# Variants of a minibinder against a Streptomycetaceae integrase

The target was an integrase from Streptomycetaceae, possibly a single domain of it.

Target sequence: MSSYDFPDDLLQAQRAWYTAYRQLAQEKNPAQTTVLRRTLQRLSVRIATHPYWATIPGRAPAARMALKQQTWAPETEEARR

Starting minibinder: MNPVLKEIKKEFPDFYDTAVTGFYQFKESKSKDNKKEVLDTAKEAAENIKGPEFYDFRKAMRILLKYLEKISN

Folding the sequences together gives this model.
């Protein structure tokens, strides 16, 4: 299991992506789904182009997977309140 | 699944989320600003973001860009 020291802004961006993704899955209002899709796109690009990846050798596929694994669960009971 | 998204998922899986969100933002949004944002983002990624760490991202975004430009004309 890889250990990466992800910057806080990268962690927060990936968590926000998952939050917006879960919100989109529940959203029925077309105007709100448009806003959520825009949010997901902007966050996806911010994550994909983050300067942290320049510190990882090569194309960083293991690090990119680790970021997703570390953040996909909601910040548990506090986030679900 | 759209063949462009299928190709990106197969060849560039780390950037499939970016591609699929951009694809559906383009296809589903009525906003000209949202559609332009997706095209501009894909073009910037394909042409101006440099470095070996972004090679796969550039390629994934070029594939998306070519398709979206084709259907926007």
């Amino acid at each position: 299991m890889s250990s990466y020291d992800f910057p806080d802004d990268l962690l927060q961006a990936q968590r926000a992506w998952y939050t917006a993704y879960r919100q989109l899955a529940q959203e029925k209002n077309p105007a709100q789904t448009t806003v959520l899709r825009r949010t997901l796109q902007r966050l996806s690009v911010r994550i994909a182009t983050h300067p942290y990846w320049a510190t990882i050798p090569g194309r960083a596929p293991a690090a990119r997977m680790a970021l997703k694994q570390q953040t996909w669960a909601p910040e548990t009971e506090e986030a679900r309140r | 699944m759209n063949p462009v998204l299928k190709e990106i998922k197969k060849e560039f899986p780390d950037f499939y989320d970016t591609a699929v969100t951009g694809f559906y933002q383009f296809k589903e949004s009525k906003s000209k600003d949202n559609k332009k944002e997706v095209l501009d983002t894909a073009k910037e990624a394909a042409e101006n973001i440099k470095g070996p760490e972004f090679y796969d991202f550039r390629k994934a975004m070029r594939i998306l860009l070519k398709y979206l430009e084709k259907i926007s004309n």

All structures and outcomes here are computed predictions, with no measured affinities behind them.

## K27E+N34D+I49P

K27E+N34D+I49P ranked about level with the starting design, which remained the incumbent. In binder helix 3, Asn34 had grazed target Thr34 and Arg38, whereas Asp34 formed a salt bridge with Arg38. Loop residue Pro49 lay against target Thr49 as isoleucine had, and position 27 stayed out of steady contact. The added charge pair brought no net benefit.

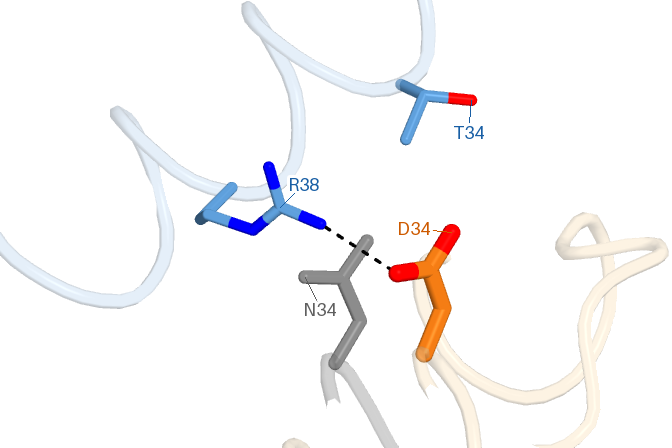
N34D beside target Thr34 and Arg38, with the old side chain gray, the new one orange and target residues blue. In every panel, a dashed line is a polar contact in that particular model; only those that persist from model to model count as bonds in the text.

## E28S+S29T+E53D

Predicted affinity fell with E28S+S29T+E53D, and the variant could not be placed reliably. In the incumbent, loop residue Glu53 rested on target Trp53 and Ala54 and made a backbone hydrogen bond to Arg64. Binder Glu28 only brushed target Arg37, and Ser29 had no stable partner. Shortening Glu53 was thus a plausible cause, though not an isolated one.

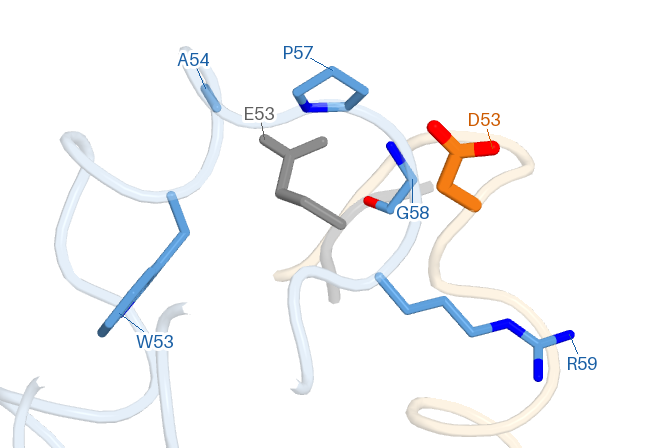
E53D overlaid on the incumbent's pose, near target Trp53 and Ala54.

## T18I+T21E

T18I+T21E ranked lower than the incumbent and gave no dependable binding geometry. Both threonines lay in binder helix 2, Thr18 against target Ser44 and Thr21 against Leu40 and Gln41. A carboxylate beside that leucine may have been costly to bury.

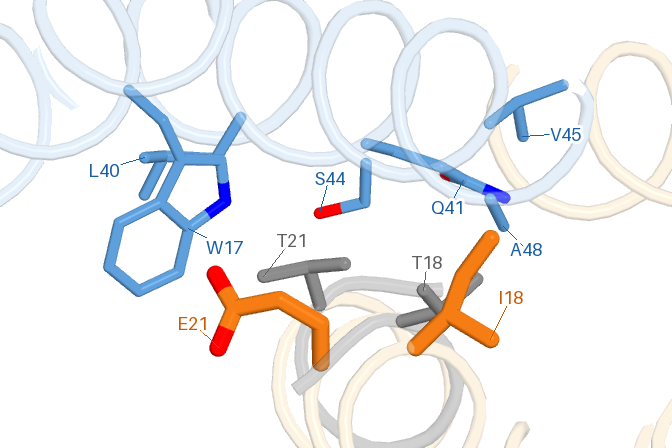
T21E and T18I with target Trp17, Leu40, Gln41 and Ser44.

## T21W+F54I

With T21W+F54I, predicted affinity fell and the pose became uncertain. Tryptophan may have been too large for the space binder Thr21 occupied against target Leu40 and Gln41. However, the loop's Phe54, which leaned on target Thr49, changed at the same time.

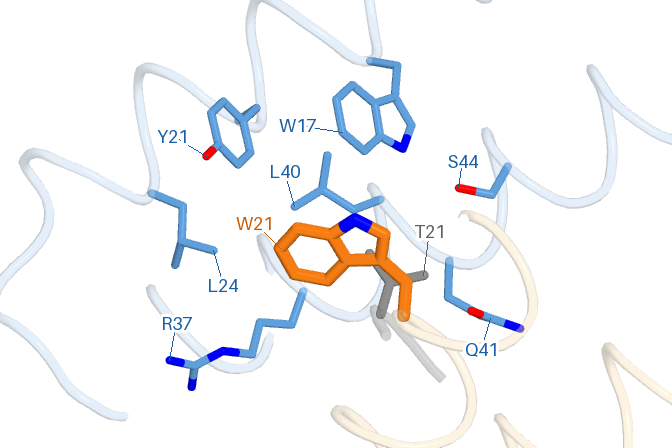
T21W among target Trp17, Tyr21, Leu40 and Gln41.

## T18I+Q25W

T18I+Q25W left predicted affinity essentially unchanged and was not kept. Binder Ile18 still met target Ser44. Along helix 2, Trp25 reached target Arg37, Arg38 and Gln41, where glutamine had reached only Arg37, and binder Glu28 gained a salt bridge to Arg37. The broader contact gave no net gain. Since Ile18 was tolerated here, Glu21 seemed the likelier problem in T18I+T21E.

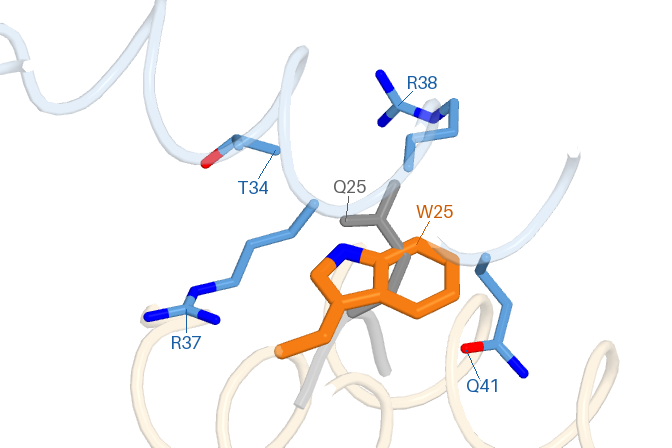
Q25W beside target Arg37, Arg38 and Gln41.

## E37D+F54L

The E37D+F54L variant ranked lower, with no trustworthy placement. From binder helix 3, Glu37 had formed salt bridges with target Arg38 and Arg42. Aspartate kept the charge but perhaps lacked the reach. Its effect could not be separated from that of replacing binder Phe54 beside target Thr49.

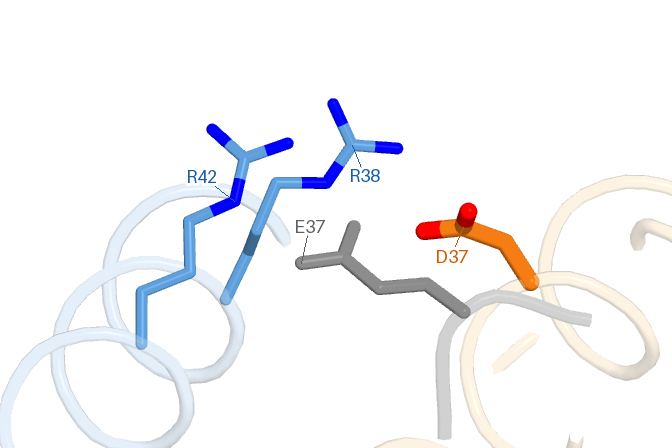
E37D overlaid on the incumbent's pose, with target Arg38 and Arg42.

## Q25Y+A45L+F57L

Predicted affinity rose sharply with Q25Y+A45L+F57L, which became the incumbent. Binder Tyr25 extended glutamine's contact with target Arg37 to Arg38 and Gln41. In helix 3, Leu45 reached target Val45, where alanine had made no lasting contact. In helix 4, Leu57 only skimmed target Ala48 and Thr49, on which phenylalanine had rested.

Binder Thr21 also gained a hydrogen bond to target Ser44, and binder Glu28 a salt bridge to target Arg37. Redistributing hydrophobic bulk may have seated the helices better, but no single edit could be credited.

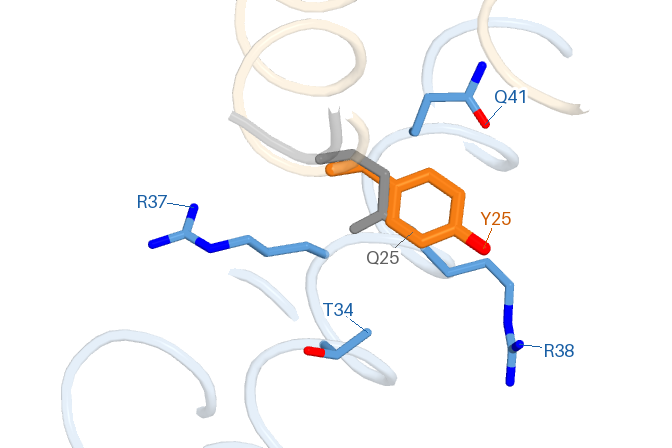
Q25Y beside target Arg37, Arg38 and Gln41.

## D14K+F15L+D17E

D14K+F15L+D17E ranked far lower than the new incumbent, and its pose was unresolved. In the binder loop, Asp14 had lain against target Pro61 and Arg64, and Phe15 against Ala48 and Arg64. Binder Asp17 had touched target Trp17 and paired with Lys68. A lysine near this basic patch may have been repelled, while the other edits could have disturbed the fit.

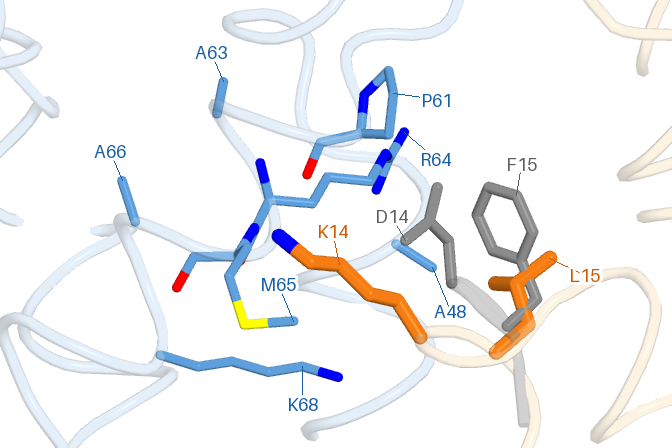
D14K and F15L overlaid on the incumbent's pose, near target Ala48, Pro61, Arg64 and Lys68.

## T18L+D56Y

The ranking held steady with T18L+D56Y, so the incumbent stayed. Binder Leu18 exchanged a hydrogen bond to the backbone of target Ser44 for packing against Ser44 and Val45. In helix 4, Tyr56 lay against target Arg59 in place of a salt bridge, and binder Glu28 lost its bridge to target Arg37. New packing may have offset the lost polar contacts.

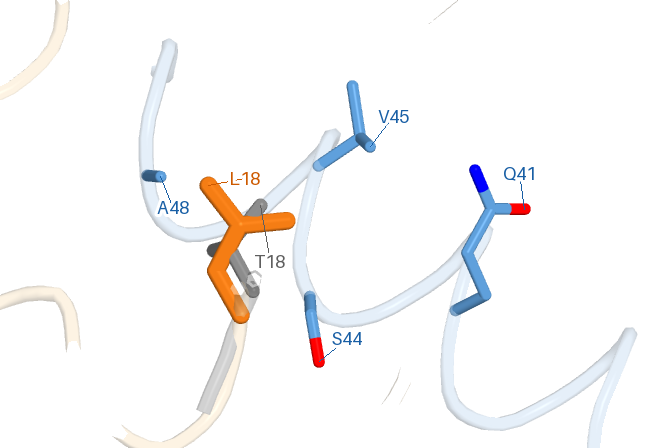
T18L beside target Ser44 and Val45.

## Y24E+E37K+L57Q

Y24E+E37K+L57Q caused a steep fall in predicted affinity, leaving no reliable pose. Binder Tyr24 had rested on target Arg37, and Glu37 had paired with target Arg42, so Lys37 probably faced a like charge. Gln57 also put a polar group where leucine had skimmed target Ala48 and Thr49.

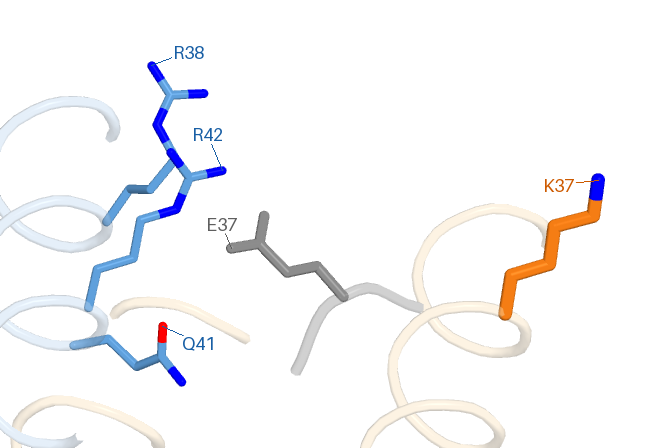
E37K overlaid on the incumbent's pose, with target Arg38, Gln41 and Arg42.

## T18N+T21Y+F54Y

T18N+T21Y+F54Y ranked much lower. Binder Asn18 kept the hydrogen bond to the backbone of target Ser44, and Tyr54 added one to the backbone of target His50. The tyrosine at binder position 21 reached the target's own Tyr21 but gave up threonine's hydrogen bond to Ser44. Binder Tyr25 lost contact with target Gln41, as did binder Thr41 with target Val45, suggesting that added bulk pushed neighbouring surfaces apart.

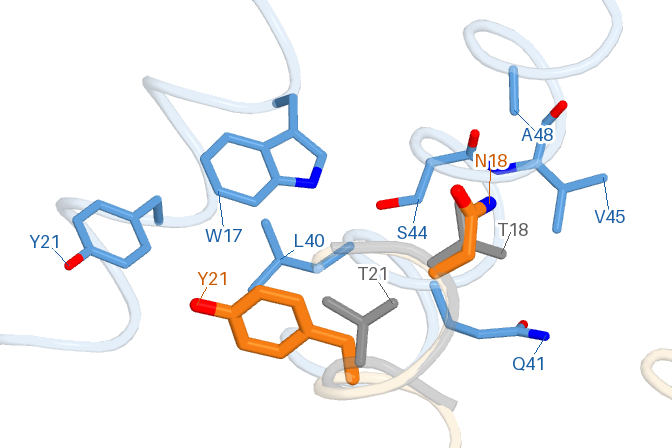
T21Y and T18N with target Trp17, Tyr21, Leu40, Gln41 and Ser44.

## F15L+G22K+E53F

Predicted affinity fell heavily for F15L+G22K+E53F, whose placement was doubtful. Gly22 in binder helix 2 had just touched target Gln41, so lysine may have crowded that spot. The other edits replaced side chains resting on the target: Phe15 on Ala48 and Arg64, and Glu53 on Trp53 and Ala54.

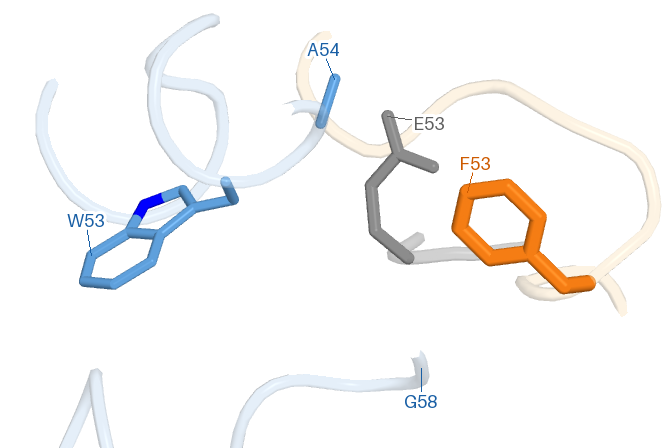
E53F overlaid on the incumbent's pose, near target Trp53, Ala54 and Gly58.

## D14V+T18H+L57F

D14V+T18H+L57F ranked lower than the incumbent. Binder Val14 left target Pro61, kept Arg64, met Met65 and made a backbone hydrogen bond to Lys68. His18 touched target Ser44 without threonine's hydrogen bond, and Phe57 settled back onto target Ala48 and Thr49.

Binder Tyr25 and Asn34 gained hydrogen bonds to target Arg38. Losses may have outweighed these: Phe15 left target Ala48, Thr21 lost its bond to target Ser44, and Glu28 no longer lay against target Arg37.

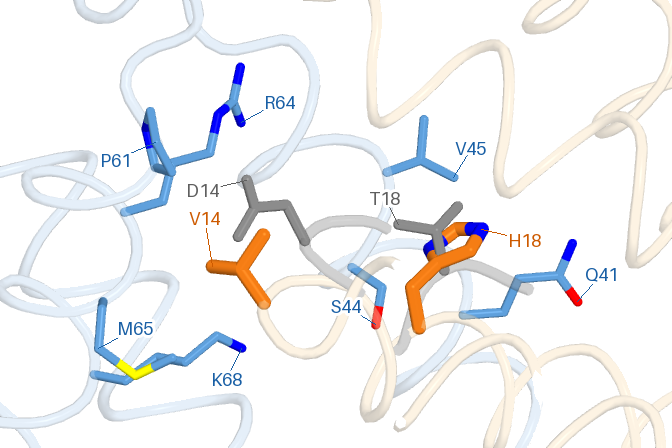
D14V and T18H with target Ser44, Pro61, Arg64, Met65 and Lys68.

## N34S+Y55E+D56E

N34S+Y55E+D56E ranked higher and became the incumbent. In binder helix 4, Glu56 kept the salt bridge to target Arg59 and also lay against it. Ser34 and Glu55 gave up faint contacts with target Thr34 and Arg38, and with Arg59, respectively. The longer side chain at 56 or the extra negative charge near a basic surface might have helped.

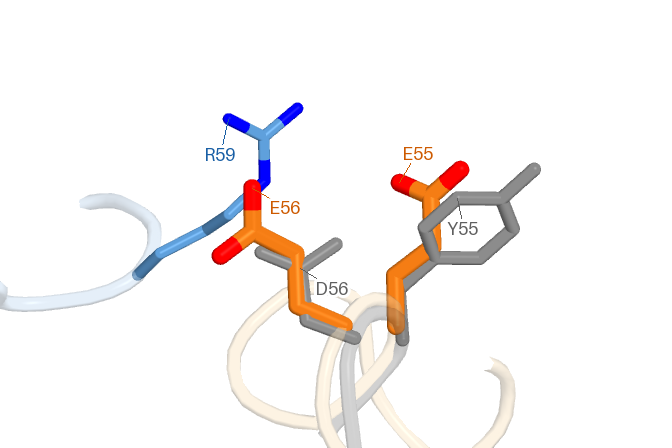
D56E and Y55E beside target Arg59.

## F15L+E55D

With F15L+E55D, predicted affinity fell. The binder shifted, and Leu15 met target Ser44 instead of Ala48 and Arg64. Binder Asp14 lost target Pro61 and Arg64, and Thr18 lost its hydrogen bond, while binder Glu7 and Glu11 moved onto target Arg59 and Lys10 onto Pro61. Neither acid at position 55 held a target contact, so losing the Phe15 ring was the likelier cause.

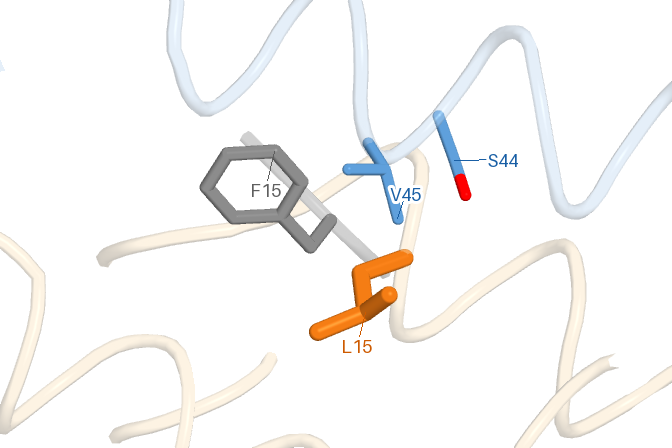
F15L near target Ser44 and Val45, with the old binder overlaid on the new pose.

## F54L+E56D

Predicted affinity rose with F54L+E56D, and both edits were carried forward. Binder Leu54 only grazed target Ala48, Thr49 and Arg64, where phenylalanine had rested on Thr49, and Asp56 no longer held target Arg59. Target Arg37 lost its contact with binder Tyr24 and its salt bridge with Glu28. These thinner contacts did not explain the gain.

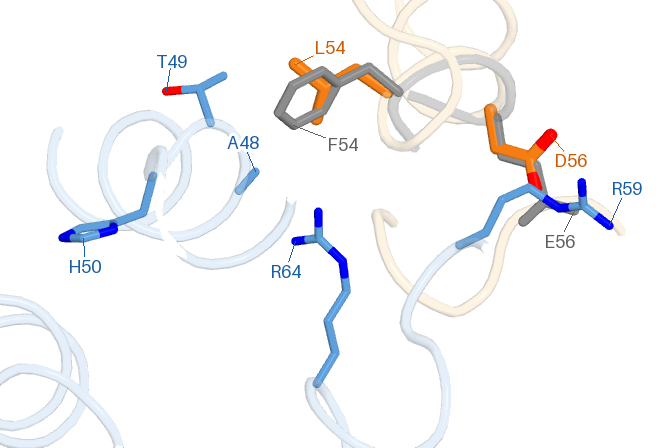
F54L and E56D with target Ala48, Thr49, Arg59 and Arg64.

## T21S+D33E

T21S+D33E ranked lower. Binder Ser21 kept the hydrogen bond to target Ser44 and the contacts with Leu40 and Gln41, but lost Trp17. Position 33 in helix 3 stayed off the target. Although binder Tyr24 and Glu28 recovered their interactions with target Arg37, threonine's methyl group appeared to matter more.

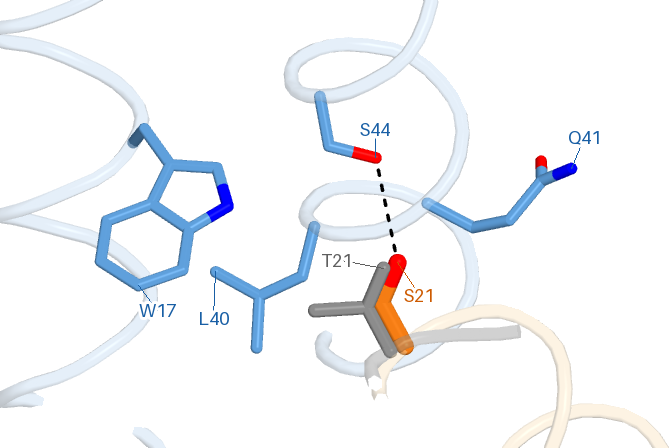
T21S among target Trp17, Leu40, Gln41 and Ser44.

## D17S+E37N+E53L

A large fall in predicted affinity followed D17S+E37N+E53L, and no credible pose emerged. The edits removed the binder acids that had paired with target Lys68 and Arg42, along with Glu53 beside target Trp53 and Ala54. Weaker charge complementarity was a reasonable explanation, though each edit's share was unknown.

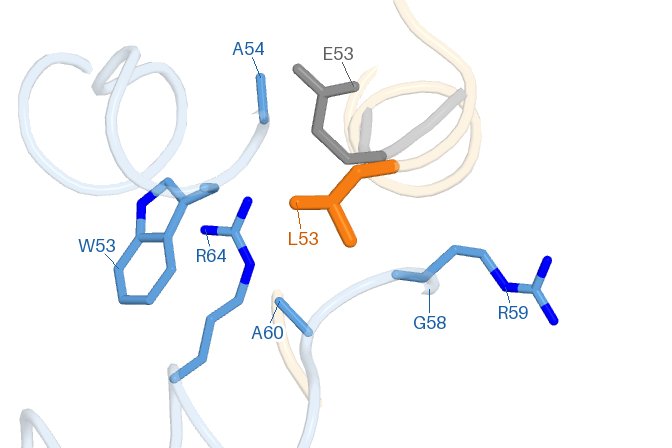
E53L overlaid on the incumbent's pose, near target Trp53, Ala54 and Arg64.

## The final design and what the target favors

The best design overall was the incumbent left by F54L+E56D. It differed from the start by Q25Y+N34S+A45L+F54L+Y55E+F57L, ranked far higher, and had a confidently predicted interface.

Final sequence: MNPVLKEIKKEFPDFYDTAVTGFYYFKESKSKDSKKEVLDTAKELAENIKGPELEDLRKAMRILLKYLEKISN

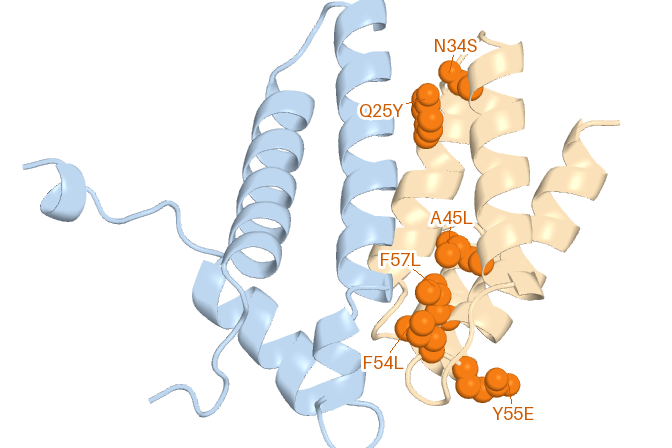
The final complex, with the target pale blue, the binder pale orange and side chains that differ from the start as orange spheres.

The predictions favored an interface built around binder helix 2. Position 21 did best with threonine, which combined a hydrogen bond to target Ser44 with packing against Trp17, Leu40 and Gln41. Thr18 bonded to the backbone of the same serine, though variants with isoleucine or leucine there could hold level. The largest rise came jointly from Tyr25 across target Arg37, Arg38 and Gln41, Leu45 against target Val45, and the smaller Leu57.

Around this centre, the predictions favored an aromatic Phe15 against target Ala48 and Arg64, and acidic binder residues: Asp14 by target Arg64, Asp17 with Lys68, Glu37 with Arg42, and Glu53 by Trp53 and Ala54.

Changes to avoid, all inferred from combined edits, were serine, glutamate or large rings at binder position 21, leucine at 15, lysine facing this basic surface, and shortening or neutralizing Glu37 or Glu53. Extra contacts alone did not reliably raise predicted affinity, and the best design did without a salt bridge to target Arg59.